The starting design was a 70-residue minibinder set against the copper chaperone PCu(A)C from Alphaproteobacteria. All structures and outcomes here were computed predictions, not measurements.

Target: MMKPFKWHGLAAAAAAALALSGCGPAPAKKDRAIAVEQPWVRLPAVAGEPGAAYFRLTGGAEGTTLVSVSSPLVKRIELHESMTANGTASMKKLDDVDFAYDGTIAFKPGGRHAMLFGIAPAVKPGLSLPLTFAFDNAPPITVSAEVRSAAGETGGEHAGH

Starting binder: MRELARRMSEEERRALANVLMLPFAIFYNPMMTFIRNGGLSEETRRELEEAMEEIREAFIEFLEELLDPQ

Modelled complex:
């Protein structure tokens, strides 16, 4: 059995398939680039307790998941959500977080948050903490998160340090 | 480093720390991903992880000296 020019046929079929796929009505899929909006960190009130990070991701494609958040200045980061299921008022650890249909993931006070275990003592209010967001189907993103005190930086802060 | 930091304002020390932390994370995280997932032998992976931990600790110590020079 000889294979003289079957590769030319395969190349032609591949070219035709690419041409047909390229004629789609949605050529501007560049908006699939994920962005991190308003990232910030709340330091713990008691040394040794975990802190929290909040953020909003946008531009995620369907089927893409947030796999992890990390920082070289934090020993371990876990994703959590407030739950009323079997654990009553406990928080549920999340493994992966899917983008919603509108291409967003929201981590906000009272909802989902990243728990930061072992924040380096050098990380103080007014600094930026680098956070890296890793995805299953997209390149990782590293951003600077604003660092806030447990009591001093929120709108609900009582007067005082 | 402490002597230089003592002559800097608190705002200058914070600005310098902020400028350094982001590039460090951009370097550190891909290195750790490669070390953990790059198909290295267990011995090589462990040695590189230890080296990266030393680099991380040195960077944290540098930040502490910069931000709290006494």
């Amino acid at each position: 059995m000889m294979k003289p020019f079957k590769w030319h046929g395969l190349a032609a079929a591949a070219a035709a398939a690419l041409a047909l796929s390229g004629c789609g009505p949605a050529p501007a899929k560049k908006d699939r680039a994920i962005a991190v909006e308003q990232p910030w960190v709340r330091l713990p009130a008691v040394a040794g307790e975990p802190g929290a990070a909040y953020f909003r991701l946008t531009g995620g494609a369907e089927g893409t998941t947030l796999v992890s958040v990390s920082s070289p200045l934090v020993k371990r980061i876990e994703l959590h959500e407030s739950m009323t299921a079997n654990g009553t008022a406990s928080m549920k650890k999340l493994d992966d977080v899917d983008f919603a249909y509108d291409g967003t993931i929201a981590f906000k006070p009272g909802g989902r948050h990243a728990m930061l275990f072992g924040i380096a003592p050098a990380v103080k209010p007014g600094l930026s903490l680098p956070l890296t967001f890793a995805f299953d189907n997209a390149p990782p993103i590293t951003v600077s998160a604003e660092v806030r005190s447990a009591a001093g930086e929120t709108g609900g802060e009582h007067a005082g340090h | 480093m402490r002597e230089l930091a003592r002559r800097m304002s608190e705002e200058e020390r914070r600005a310098l720390a902020n400028v350094l932390m982001l590039p460090f994370a951009i370097f550190y995280n891909p290195m750790m991903t490669f070390i953990r997932n790059g198909g290295l032998s267990e011995e090589t992976r462990r040695e590189l992880e230890e080296a990266m931990e030393e680099i991380r600790e040195a960077f944290i110590e540098f930040l502490e000296e910069l931000l709290d020079p006494q």

The binder rested on its second and third helices. Around the target's P72–L73 loop it placed M21, F24, A25, Y28, R56, F59, I60 and L63. Its R14, N18 and L67 met target L127, while its L22, I26 and N29 lay on the strands bearing target T132 and T142. This design was the first incumbent, the best so far, on which each variant was built and judged.

The first variant, F59Q, was much less likely to bind, by the model. In helix 3, the binder's F59 had packed against target L73, whereas glutamine made no lasting contact. A polar amide was probably a poor substitute for a ring covering leucine.

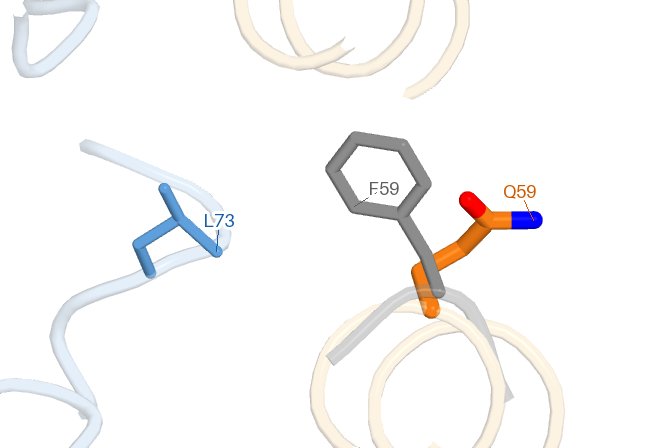
F59Q beside target L73, with the old side chain gray, the new one orange and target residues blue. Dashes in these pictures mark polar contacts in a single prediction; a bond that most other predictions lack is treated as absent in the text.

R56K+F59L+L67F sharply lowered the predicted chance of binding. The old helix 3 residues had touched target P72, L73, A122 and L127, with R56 hydrogen-bonding to the P72 backbone. The variant could not be placed reliably, and no single edit could be blamed.

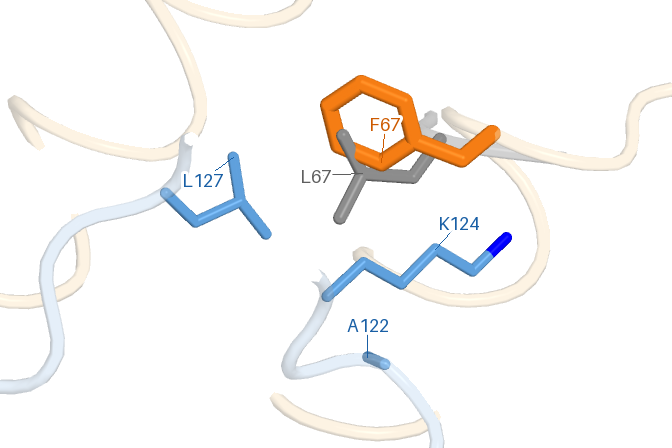
L67F laid onto the earlier pose, near target A122, K124 and L127.

With R56E alone, the model found binding far less likely. The binder's arginine had sat near the like-charged target K75, so an acid might have seemed attractive. But glutamate cannot donate a hydrogen bond to the P72 backbone, which may have mattered more than charge. No dependable pose emerged.

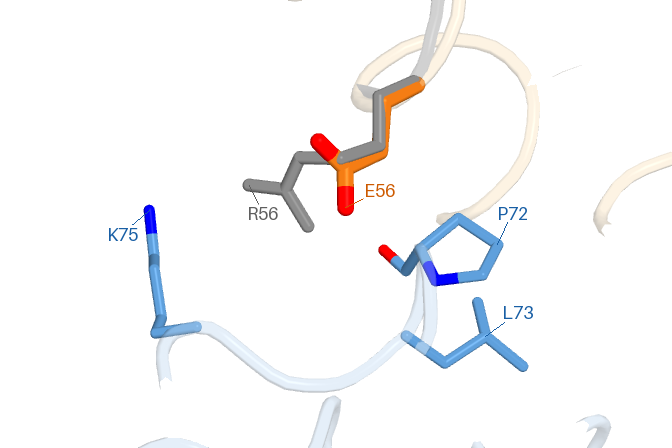
R56E laid onto the earlier pose, beside target P72, L73 and K75.

N18L+A25I+I26L also made modelled binding much less likely. In helix 2, N18 had hydrogen-bonded to the target's S128 backbone, A25 had fitted against P72 and P130, and I26 had touched T142. Losing the amide or crowding the prolines could have been responsible, but the pose was too uncertain to tell.

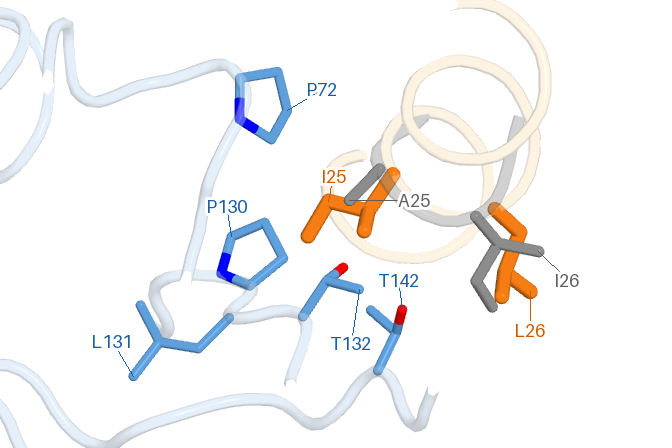
A25I+I26L laid onto the earlier pose, near target P72, P130 and T142.

F59L on its own was less likely to bind, by the model. Leucine only grazed target L73, which phenylalanine had packed against. The loss was milder than with glutamine, suggesting that both hydrophobicity and reach counted here.

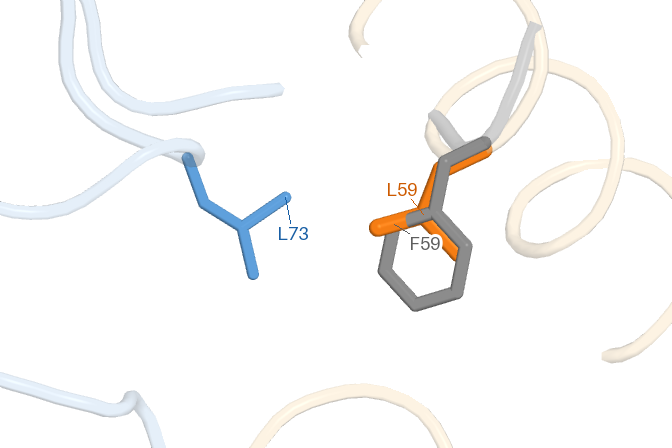
F59L beside target L73, with the old binder laid onto the new pose.

For R14G+A25L+L67I, the predicted likelihood of binding fell. Glycine nearly lost R14's contact with target L127, L25 still met P72 and P130, and I67 kept L127 while trading A122 for K124. The binder shifted, gaining an N29 hydrogen bond to target T142 and E64 packing on P121, but pulling its L22 and I26 off the T142 strand. Any of the edits might have contributed.

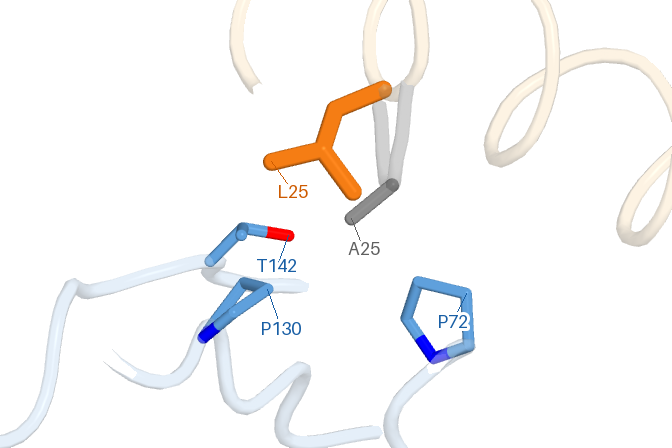
A25L among target P72, P130 and T142.

A17L left the design far less likely to bind in the model. Both alanine and leucine merely brushed target L127 from helix 2, so the contacts did not explain the drop.

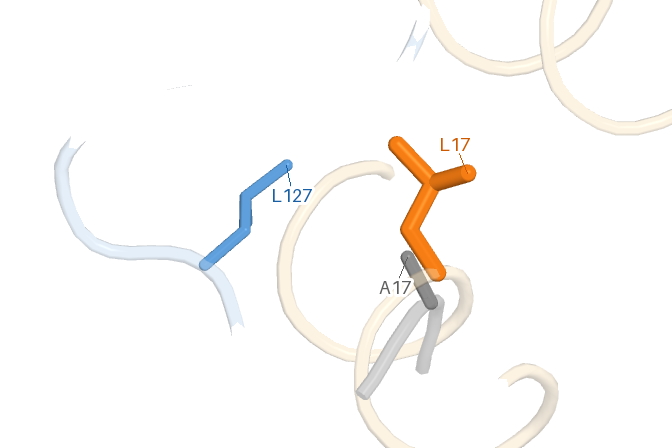
A17L next to target L127.

L22K+P30N+Q70D was more likely to bind, by the model, and became the incumbent. The binder's K22 kept the packing on target T142 but gave up V143, and its M21 gained L127. Positions 30 and 70 had no stable target contact before or after. Lysine can pack with its hydrocarbon stem while leaving its charge in water, and replacing proline may have eased helix 2, but neither idea was tested separately.

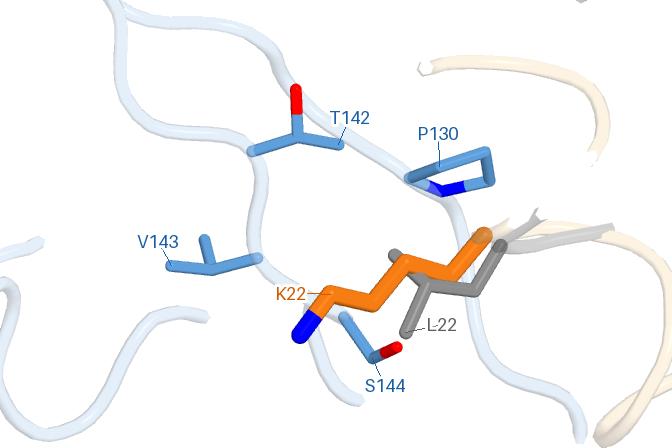
L22K near target P130, T142, V143 and S144.

On this new background, I26Q+I60F+E64W made predicted binding much less likely. I26 had rested on target T142 and I60 on L73 and A120, while E64 had skimmed P121 and A122. Two large rings may have crowded helix 3's face, though no reliable pose was available to show it.

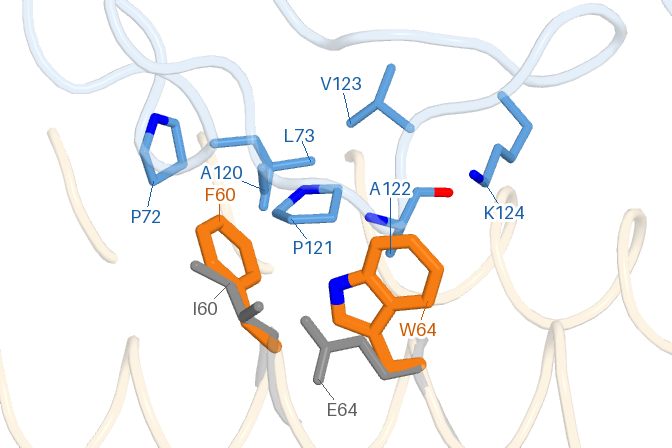
I60F+E64W laid onto the earlier pose, near target L73, A120, P121 and A122.

The model rated F24L+A25P+I26R far less likely to bind. These helix 2 positions had covered target P72, P130 and T142, and the variant had no trustworthy placement. Proline tends to disrupt a helix, but the lost ring or added charge could also have hurt.

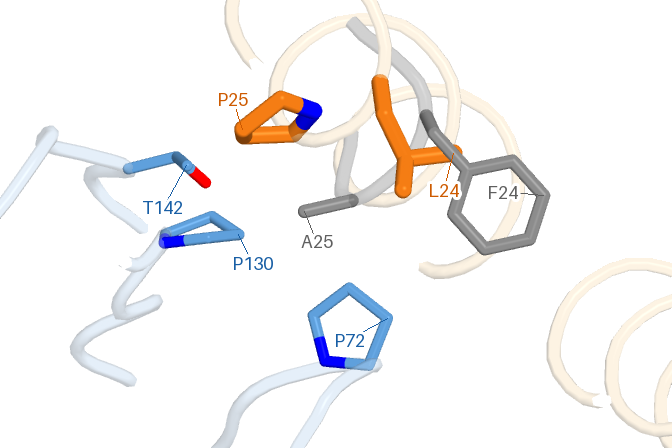
A25P+F24L near target P72, P130 and T142.

After L63E, the modelled chance of binding dropped steeply. The binder's leucine had packed on target L73, whereas glutamate only brushed A122, and binder M21 lost L127. A charge was probably unwelcome in this hydrophobic cluster.

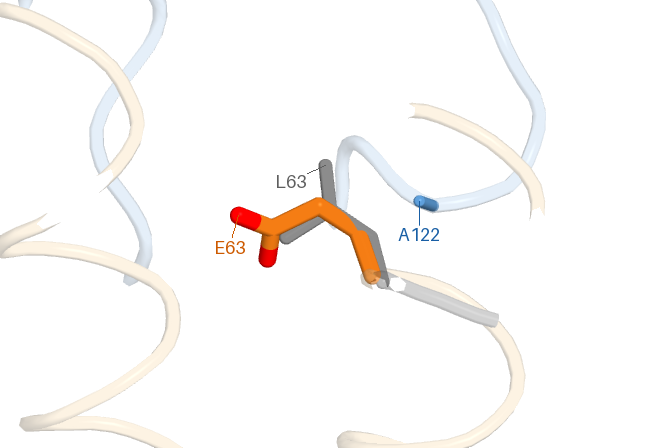
L63E near target A122, with the old binder laid onto the new pose.

N18A+F24V+I26L was much less likely to bind, according to the model. Alanine lost N18's hydrogen bond to target S128 and its packing on L127, valine lost F24's hold on P72, and L26 stayed on T142. Binder M21 also left L127 and I60 left L73, although R14 gained a hydrogen bond to the target's P125 backbone. The two shortened side chains were plausible but unproven causes.

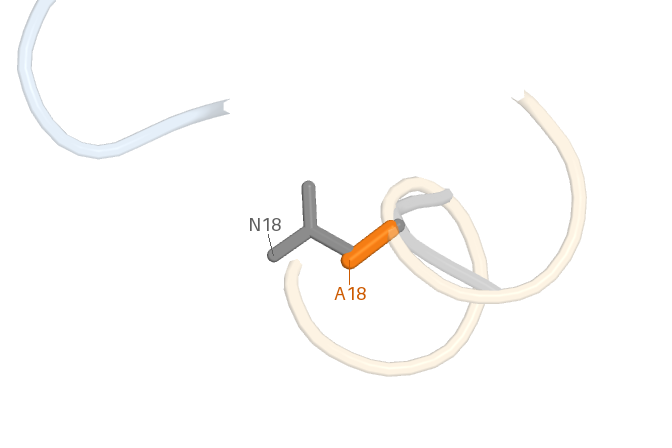
N18A, with the old binder laid onto the new pose and no target residue close enough to draw.

A25M+R56D+I60A greatly reduced the predicted likelihood of binding. It put bulk where A25 had met target P72 and P130, removed R56's hydrogen-bond donor and trimmed the side chain that had reached L73 and A120. The pose was uncertain, as with every other replacement of R56.

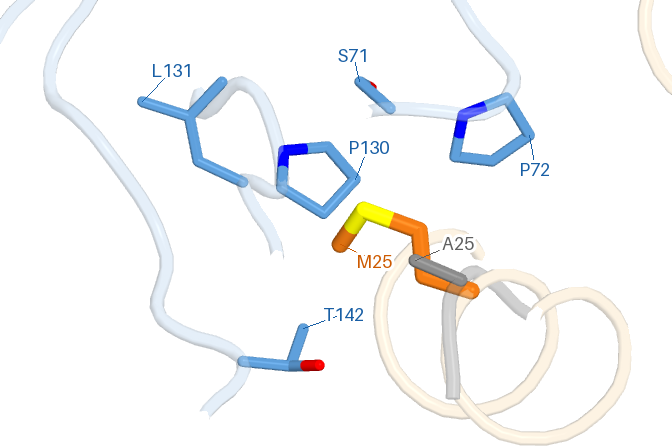
A25M laid onto the earlier pose, near target P72, P130 and T142.

E64M was about as likely to bind as the incumbent, by the model, and was not kept. Methionine packed on target P121 and A122, which glutamate had only skimmed, and binder L63 gained A122. Extra contact at this edge apparently added little.

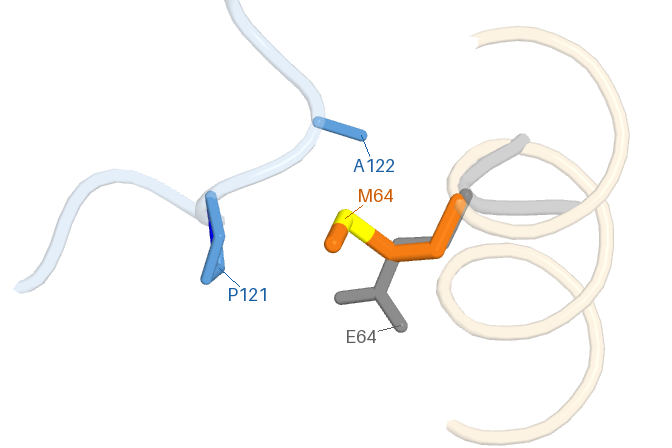
E64M against target P121 and A122.

With N29Y, the model judged binding more likely, and the variant became the incumbent. Asparagine in helix 2 had packed on target T132. Tyrosine kept that contact and extended to A134 and P140, although binder M21 lost L127. The broad ring probably helped by covering small, largely nonpolar side chains that asparagine had not reached.

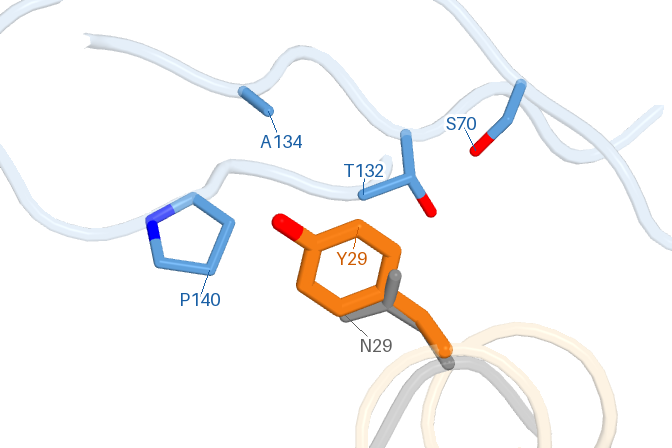
N29Y with target S70, T132, A134 and P140.

L40F left the predicted chance of binding essentially unchanged and was not adopted. Neither side chain at this binder loop position made steady contact with the target.

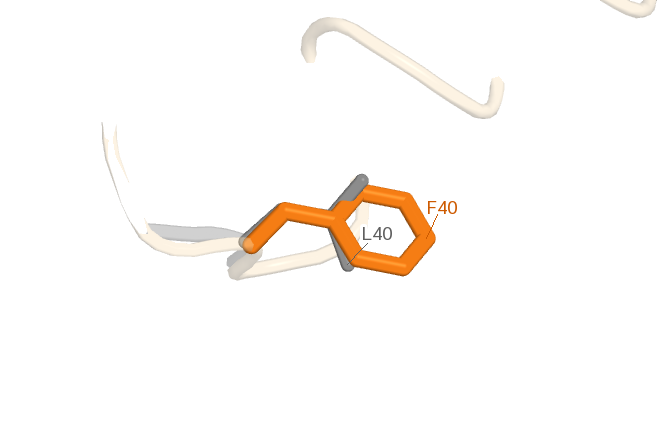
L40F, with the old binder laid onto the new pose and no target residue close enough to draw.

The best design overall carried L22K+N29Y+P30N+Q70D. By the model, it was far more likely to bind than the start, and its interface was predicted with confidence.

Final binder: MRELARRMSEEERRALANVLMKPFAIFYYNMMTFIRNGGLSEETRRELEEAMEEIREAFIEFLEELLDPD

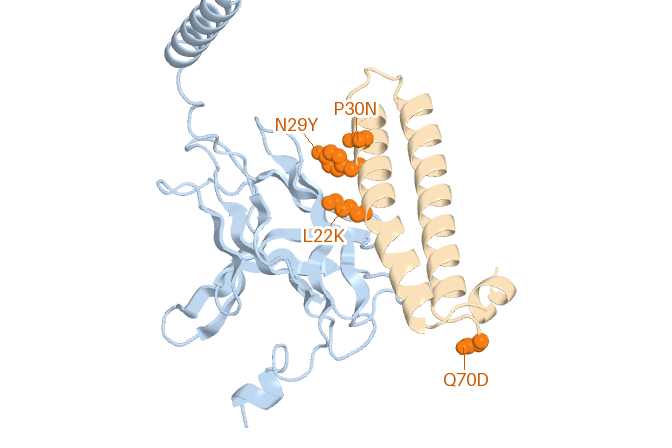
The final complex, with the target pale blue, the binder pale orange and side chains that differ from the start as orange spheres.

The predictions favored hydrophobic cover for the target's P72–L73 loop, especially the binder's aromatic F59 and aliphatic L63, supported by M21, F24, Y28 and I60. They also favored arginine at binder position 56, bonding to the P72 backbone, and tyrosine at 29, spanning target T132, A134 and P140. Lysine at 22 suited the design, though it arrived with other edits. The case for a small A25 against the prolines, N18 bonding to target S128, I26 on T142, and R14 and L67 on L127 was less direct, since these were changed only in combinations. The substitutions to avoid, by the model, were polar or smaller residues at binder position 59, an acid at 56 or 63, and leucine at 17.